Minibinder substitutions against sigma-70 region 2

The binder covered a helical surface of sigma-70 region 2 from Leptospira ellinghausenii, where tyrosines and aliphatic side chains lay among polar and charged ones. Every structure and outcome described here came from computational prediction, and none was measured.

Target sequence: MYSALLLLESSSLIHLNRIYAIYKAYGNEEALRELGMLDFPKSCYYFSLLGELYSKLDPMKSKEYYTQAISYVTSPHEINSIQNRMKKLL

Starting binder, 65 residues: MTFEEAMRLIERWRRRVRREITDPRARALKLENLDSAEIVLRAIEARGEEDDYSIAMNWWKPLMA

The predicted pose of the binder on its target:
């Protein structure tokens, strides 16, 4: 018995990291548009991406999103990664 | 992690994808996704950012776990 949720998470990671690449290549506006085209499950990865997209645009909102990401963390490695990203906020 | 180390990691992941994924459509999708990792590395390098390449590569680590 296979979980459809597990398959959706793998597909979500593919789309989320593609949107991260769009952000780095083309900026916030294009990445936010792409993010809005799909209905993503709430996860530490989803909120971490929002944190990143707002990091220069609205650092306070970015911090709020990273804080939400921490509430979804399932491993210590993910906590470390998110905390490191939060430290780079001005 | 240096730019060269990150590029070598992406190539290691590409080799694994080519070797282990037999369905051509699934393989192509994952290889295209790894191409986006390279785009990020080159964007970081081009801007002269002092970002940690390892932090950027963490976006692909769960997919390749």
């Amino acid at each position: 018995m296979y979980s459809a949720l597990l398959l959706l998470e793998s597909s979500s990671l593919i789309h989320l990291n593609r949107i991260y690449a769009i952000y780095k290549a083309y900026g916030n506006e294009e990445a936010l548009r792409e993010l809005g085209m799909l209905d993503f499950p709430k996860s530490c990865y989803y909120f971490s991406l929002l944190g990143e997209l707002y990091s220069k645009l609205d650092p306070m909102k970015s911090k709020e999103y990273y804080t939400q990401a921490i509430s979804y963390v399932t491993s210590p490695h993910e906590i470390n990664s998110i905390q490191n990203r939060m430290k780079k906020l001005l | 992690m240096t730019f060269e180390e990150a590029m070598r990691l992406i190539e290691r992941w590409r080799r694994r994808v080519r070797r282990e994924i037999t369905d051509p459509r699934a393989r192509a999708l994952k290889l295209e996704n790894l191409d986006s990792a390279e785009i990020v590395l080159r964007a970081i390098e081009a801007r002269g950012e002092e970002d940690d390449y390892s932090i950027a590569m963490n976006w692909w680590k769960p997919l390749m776990a």

Each mutant was built on the current lead, initially the starting binder, and compared with it. All substitutions were in the binder, and target residues are marked as such.

Mutant 1. L29P and N33M altered helix 2, where L29 grazed target I14, and N33 packed against that residue and hydrogen-bonded to its backbone and to target N17. Placed in the current lead, they shifted predicted binding sharply for the worse. No reliable complex emerged. Proline may have disrupted the helix, and methionine could not have kept asparagine's side-chain hydrogen bonds.

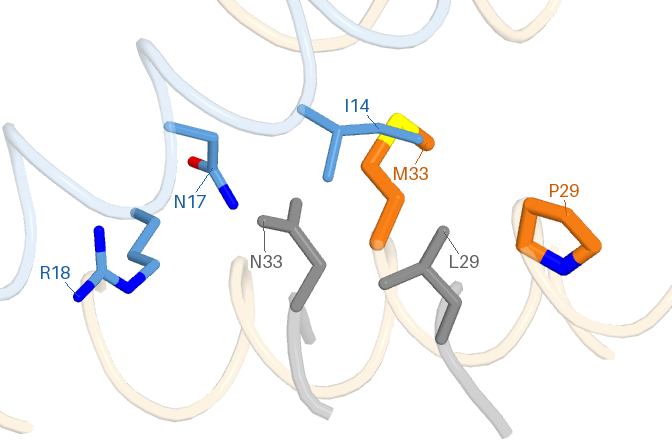
N33M and L29P near target I14, N17 and R18, with old side chains gray, new ones orange and target residues blue. Only one of the repeated predictions is pictured each time, with dashes for its possible hydrogen bonds; the text goes by what most predictions agree on, which may be fewer bonds.

Mutant 2. A43L, D52E and I55V changed lightly engaged positions: A43 brushed target K24, D52 had no steady partner, and I55 skimmed target N84 and R85. The expected result of adopting them was a loss of binding. L43 met target A25, V55 grazed target Y20 and K88, and binder E52 took over D51's salt bridge to target K24. W59 gained target E52, but V40 lost target Y20, so the new contacts may not have repaid those displaced.

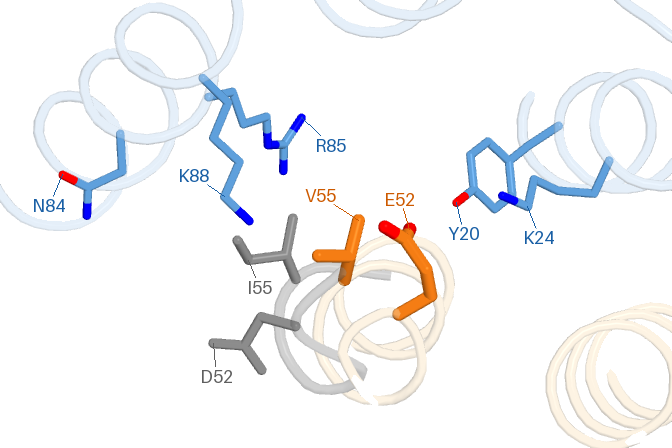
I55V and D52E with target Y20, K24, N84, R85 and K88.

Mutant 3. The binder was changed by V40S, E49I and W60Q. V40 had rested on target Y20, A21 and K24, loop residue E49 had paired with target K24, and W60 had covered target N17 and Y20. Severe impairment of predicted binding followed. The binder could not be placed with confidence, plausibly because two nonpolar contacts and a salt bridge were stripped together.

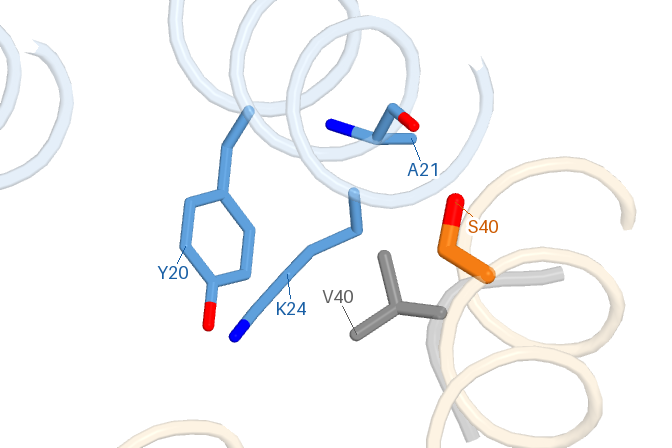
V40S, overlaid on the earlier pose, with target Y20, A21 and K24.

Mutant 4. R47D replaced an arginine that hydrogen-bonded to the backbone of target K24 despite their like charges, and N58L an asparagine that grazed target S81 and R85. The pair was flagged for a large predicted affinity loss, with no dependable binding mode. Aspartate removed the charge conflict but may have cost the backbone bond, although its effect was not separated from leucine's.

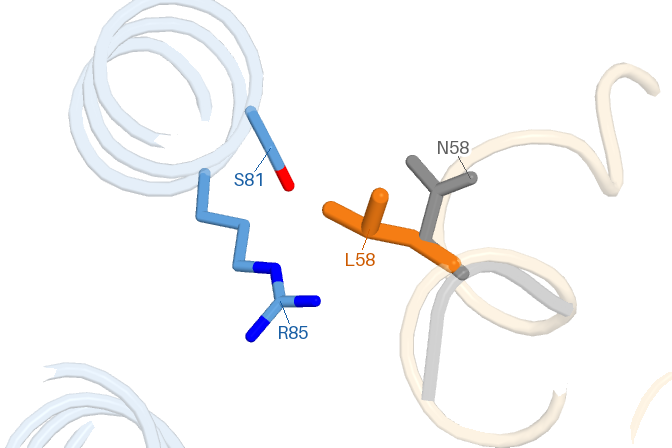
N58L, overlaid on the earlier pose, with target S81 and R85.

Mutant 5. N33E changed the hydrogen-bonding partner of target I14 and N17, and E49Y an acid paired with target K24. Under these substitutions, computed affinity moved steeply downward. The complex was left uncertain. A likely explanation was that glutamate could not donate a side-chain hydrogen bond and tyrosine could not form a salt bridge.

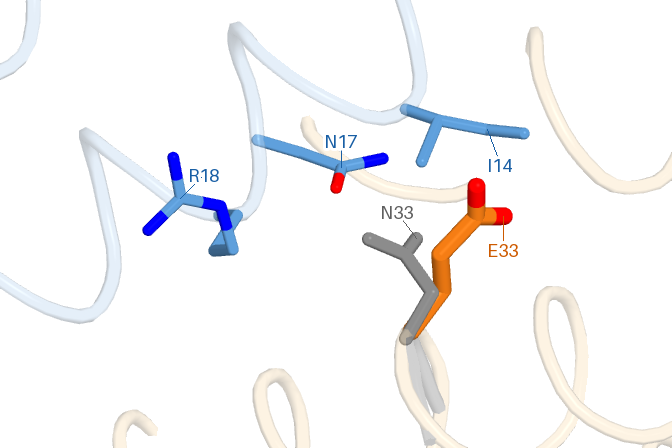
N33E, overlaid on the earlier pose, with target I14, N17 and R18.

Mutant 6. E50P, N58F and W59F altered helix 3. E50 had no steady contact, N58 brushed target S81 and R85, and W59 lay against target Y20, S48, L49 and R85. Together they shifted predicted binding strongly for the better, and this mutant became the current lead. The binder repositioned, seating F58 against target Y45, E78, S81 and I82, and F59 against target Y20, Y45, S48, L49 and E52, while P50 stayed unengaged. D51 traded target K24 for target R85 and K88, and N33 released target I14. Broader packing by the two phenyl rings probably helped, though no substitution was isolated.

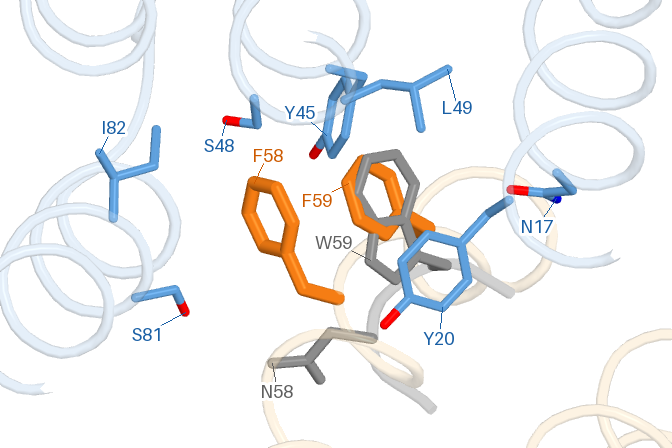
W59F and N58F with target N17, Y20, Y45, S48, L49, S81 and I82.

Mutant 7. N33G, S36Y and S54E were combined. N33 had hydrogen-bonded to target N17, S36 had skimmed target A21, and S54 had lacked a steady partner. Taking them on was expected to weaken binding. Y36 lay across target I14, N17 and R18, while G33 only grazed target I14, as E54 did target K88. F59 gained a backbone hydrogen bond to target N17, but W60 lost target N17 and Y20. The losses at N33 and W60 may have outweighed the additions.

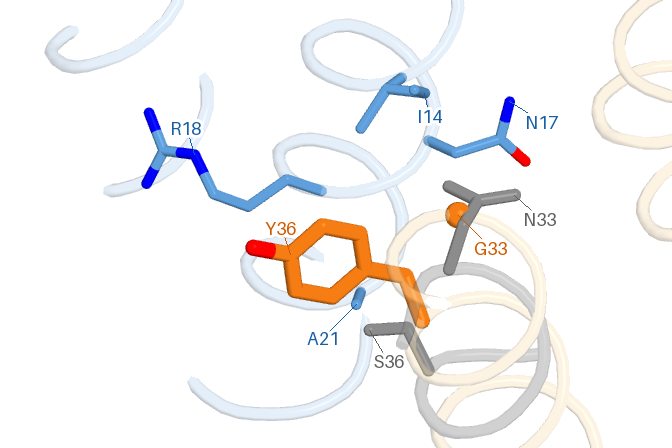
S36Y and N33G with target I14, N17, R18 and A21.

Mutant 8. The binder received L29Q, V40A and I55T. L29 had brushed target L6, V40 had sat against target Y20 and A21, and I55 against target E52 and R85. What followed was heavy impairment of modelled binding, without a trustworthy complex. Each substitution made a hydrophobic side chain smaller or more polar, which probably left less surface to bury.

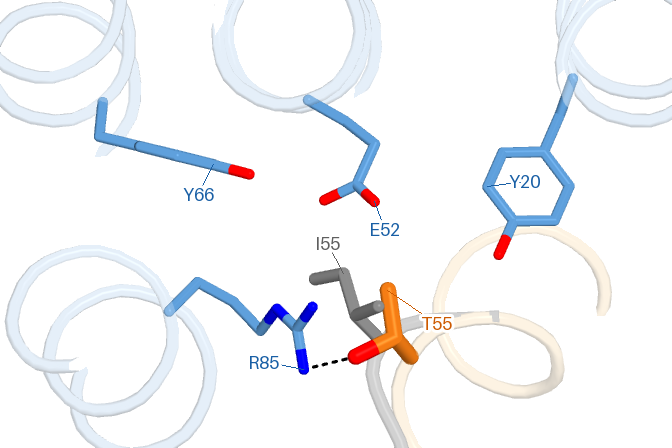
I55T with target Y20, E52, Y66 and R85.

Mutant 9. I44Y, D51E and W60T changed residues that engaged, respectively, target K24, target R85 and K88, and target N17 and Y20. The prediction flagged a major affinity loss and gave no firm placement. Threonine probably could not cover tryptophan's footprint, while a longer acid may have upset the salt bridge to target K88.

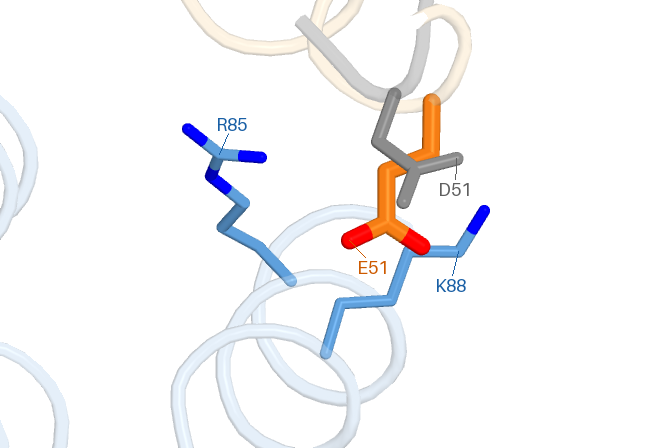
D51E, overlaid on the earlier pose, with target R85 and K88.

Mutant 10. S36Y and S54E returned with N33 retained, replacing one serine that skimmed target A21 and another with no steady contact. Under this pair, predicted affinity moved upward, and the mutant became the current lead. Y36 rested on target R18 and A21, and E54 grazed target K88. N33 recovered its packing and hydrogen bond with target I14, and F59 gained a backbone hydrogen bond to target N17. Mutant 7 differed only by N33G, which tied that setback to the glycine, perhaps through lost hydrogen bonds or a looser helix.

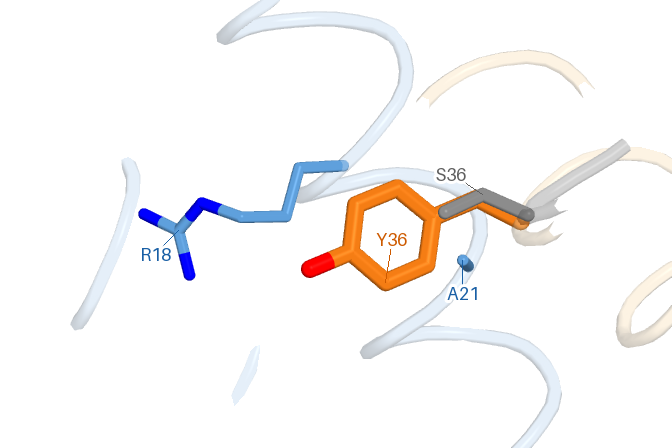
S36Y with target R18 and A21.

Mutant 11. A28R changed a residue without steady target contact, and W60A the ring covering target N17 and Y20. Introduced into the current lead, they shifted computed binding very unfavorably. R28 found no partner, and A60 scarcely reached target N17. E54 gained a salt bridge to target K88, but helix 2 lost contacts with target I14, A21 and K24. The missing indole was the likelier cause, though it was not tested alone.

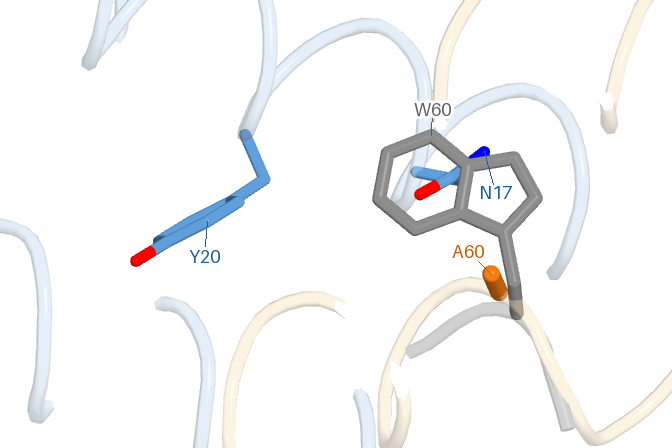
W60A with target N17 and Y20.

Mutant 12. E49Y replaced the acid bridging target K24 and K56, while F58E and F59M replaced the rings spanning the patch around target Y20, Y45, L49 and I82. A binder carrying all three was expected to bind far more weakly. No convincing complex formed, plausibly because aromatic packing and salt bridges disappeared together, and E58 would have brought a like charge toward target E78.

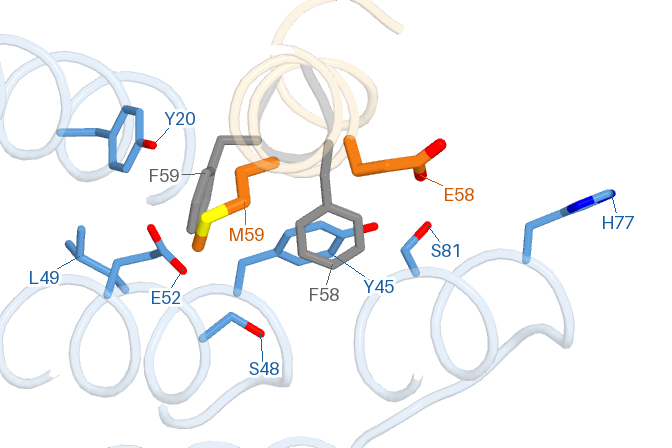
F59M and F58E, overlaid on the earlier pose, with target Y20, Y45, S48, L49, E52, H77 and S81.

Mutant 13. The binder was changed by I55V and F59Y. I55 had leaned on target E52 and R85, and F59 had nestled among target Y20, Y45, S48, L49 and E52. Predicted binding was greatly impaired. Y59 kept most of that packing and added hydrogen bonds to target S48, L49, E52 and R85. However, neither new residue packed against target E52, E49 lost target K56, and D51 loosened its hold on target R85 and K88. Burying the hydroxyl may have cost more than its bonds returned, although valine could have contributed.

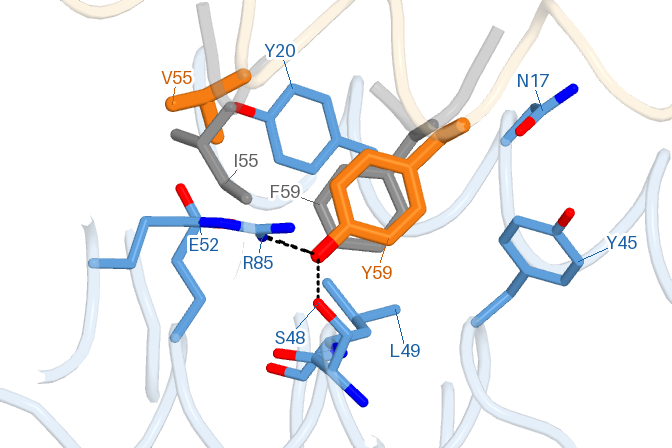
F59Y and I55V with target N17, Y20, Y45, S48, L49, E52 and R85.

Mutant 14. D52E lengthened the acid bridging target K24 and R85, and F59K replaced the ring among target Y20, Y45 and L49. They were flagged for a steep drop in predicted affinity, and the bound arrangement was unresolved. Lysine probably suited this largely nonpolar pocket poorly, and glutamate may have misaligned the salt bridges.

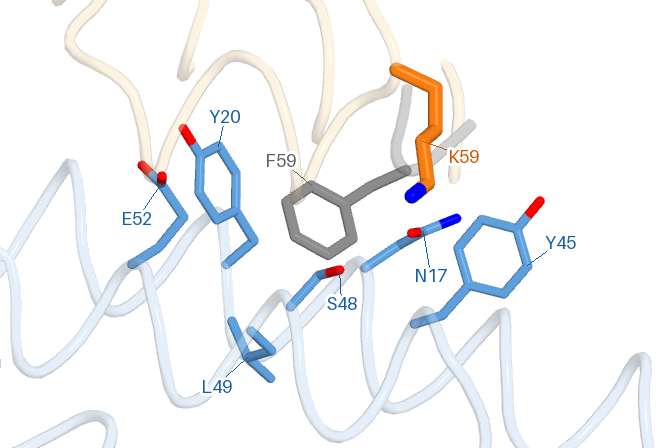
F59K, overlaid on the earlier pose, with target N17, Y20, Y45, S48, L49 and E52.

Mutant 15. N33G, V40A and I55V shortened side chains that met, respectively, target I14 and N17, target Y20, A21 and K24, and target E52 and R85. With them, modelled affinity moved downward. G33 only brushed target I14 and A40 no longer reached target K24, while V55 kept its partners and added target Y20. Y36 moved from target A21 to target I14 and N17, and D51 lost contacts with target R85 and K88. Repacking apparently failed to compensate, consistent with the earlier cost of N33G.

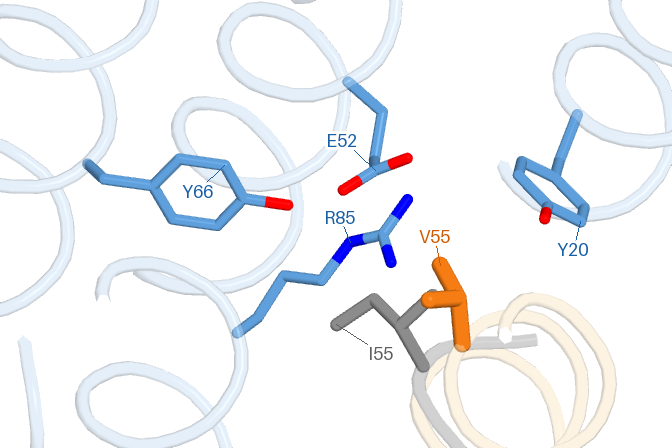
I55V with target Y20, E52, Y66 and R85.

Mutant 16. L29Q, A46R and A56V changed a leucine resting on target I14, an alanine with no steady contact, and an alanine against target Y20. In the current lead, they shifted expected binding far in the unfavorable direction. No reliable contacts were available to explain this, but valine may have crowded target Y20, and glutamine may have weakened the hydrophobic packing.

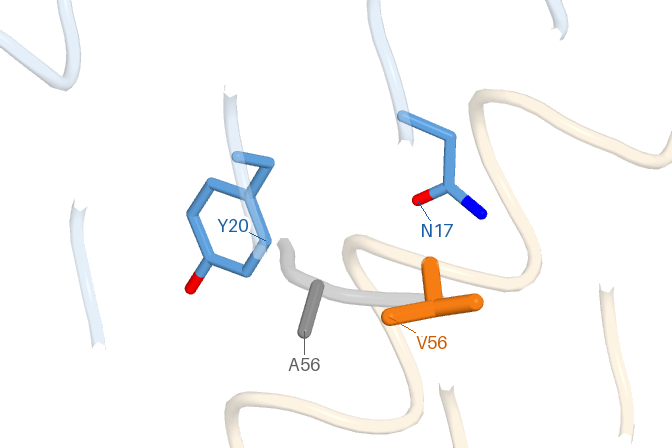
A56V with target N17 and Y20.

Mutant 17. I55W, F59P and P62I altered helix 3, where I55 met target E52 and R85, F59 filled the pocket beside target Y20, and P62 lay on target L13 and Y45. The predicted result of adopting them was a large loss of binding, with no settled complex. Proline at 59 probably emptied the pocket and distorted the helix, and tryptophan may have been too bulky at 55.

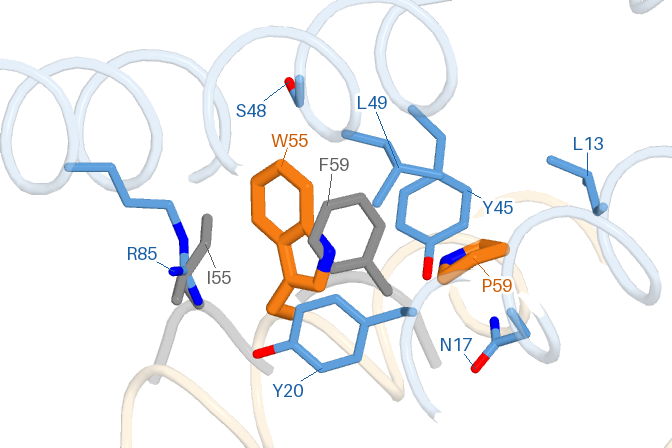
I55W and F59P with target L13, N17, Y20, Y45, S48, L49 and R85.

The best design was mutant 10, which carried S36Y, E50P, S54E, N58F and W59F. Its interface was modelled with confidence, and its predicted binding was far better than the starting binder's.

Final sequence: MTFEEAMRLIERWRRRVRREITDPRARALKLENLDYAEIVLRAIEARGEPDDYEIAMFFWKPLMA

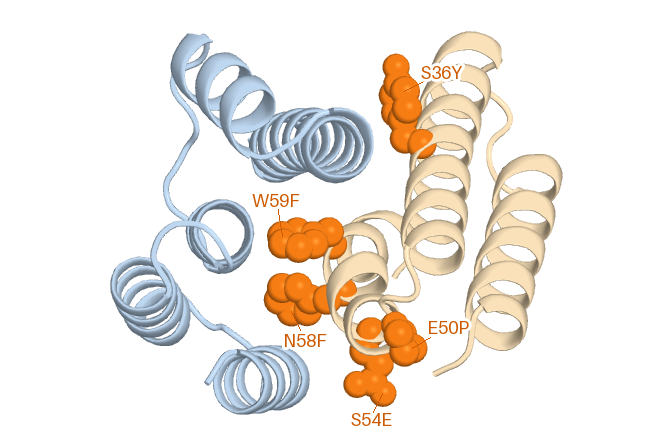
The final complex, with the target pale blue, the binder pale orange and side chains differing from the start as orange spheres.

The predictions favored an aromatic center on binder helix 3: phenylalanine at 58 against target Y45 and I82, phenylalanine at 59 among target Y20, Y45 and L49, and tryptophan at 60 over target N17 and Y20. Nonpolar I55, A56, P62 and L63 surrounded it. On helix 2, they favored asparagine at 33 for hydrogen bonds to target I14 and N17, alongside hydrophobic L29, V40 and I44, a tyrosine at 36 against target R18 and A21, and R47 bonded to the backbone of target K24. Acids at 49, 51 and 52 complemented the basic rim of target K24, K56, R85 and K88.

The predictions disfavored glycine at 33, along with mutants that shrank V40 or W60, replaced I55, removed the charge at 49, lengthened the aspartates at 51 or 52, or exchanged F59 for another residue, even a tyrosine with more hydrogen bonds. Only N33G was isolated, so the other preferences rested on substitutions made in combination.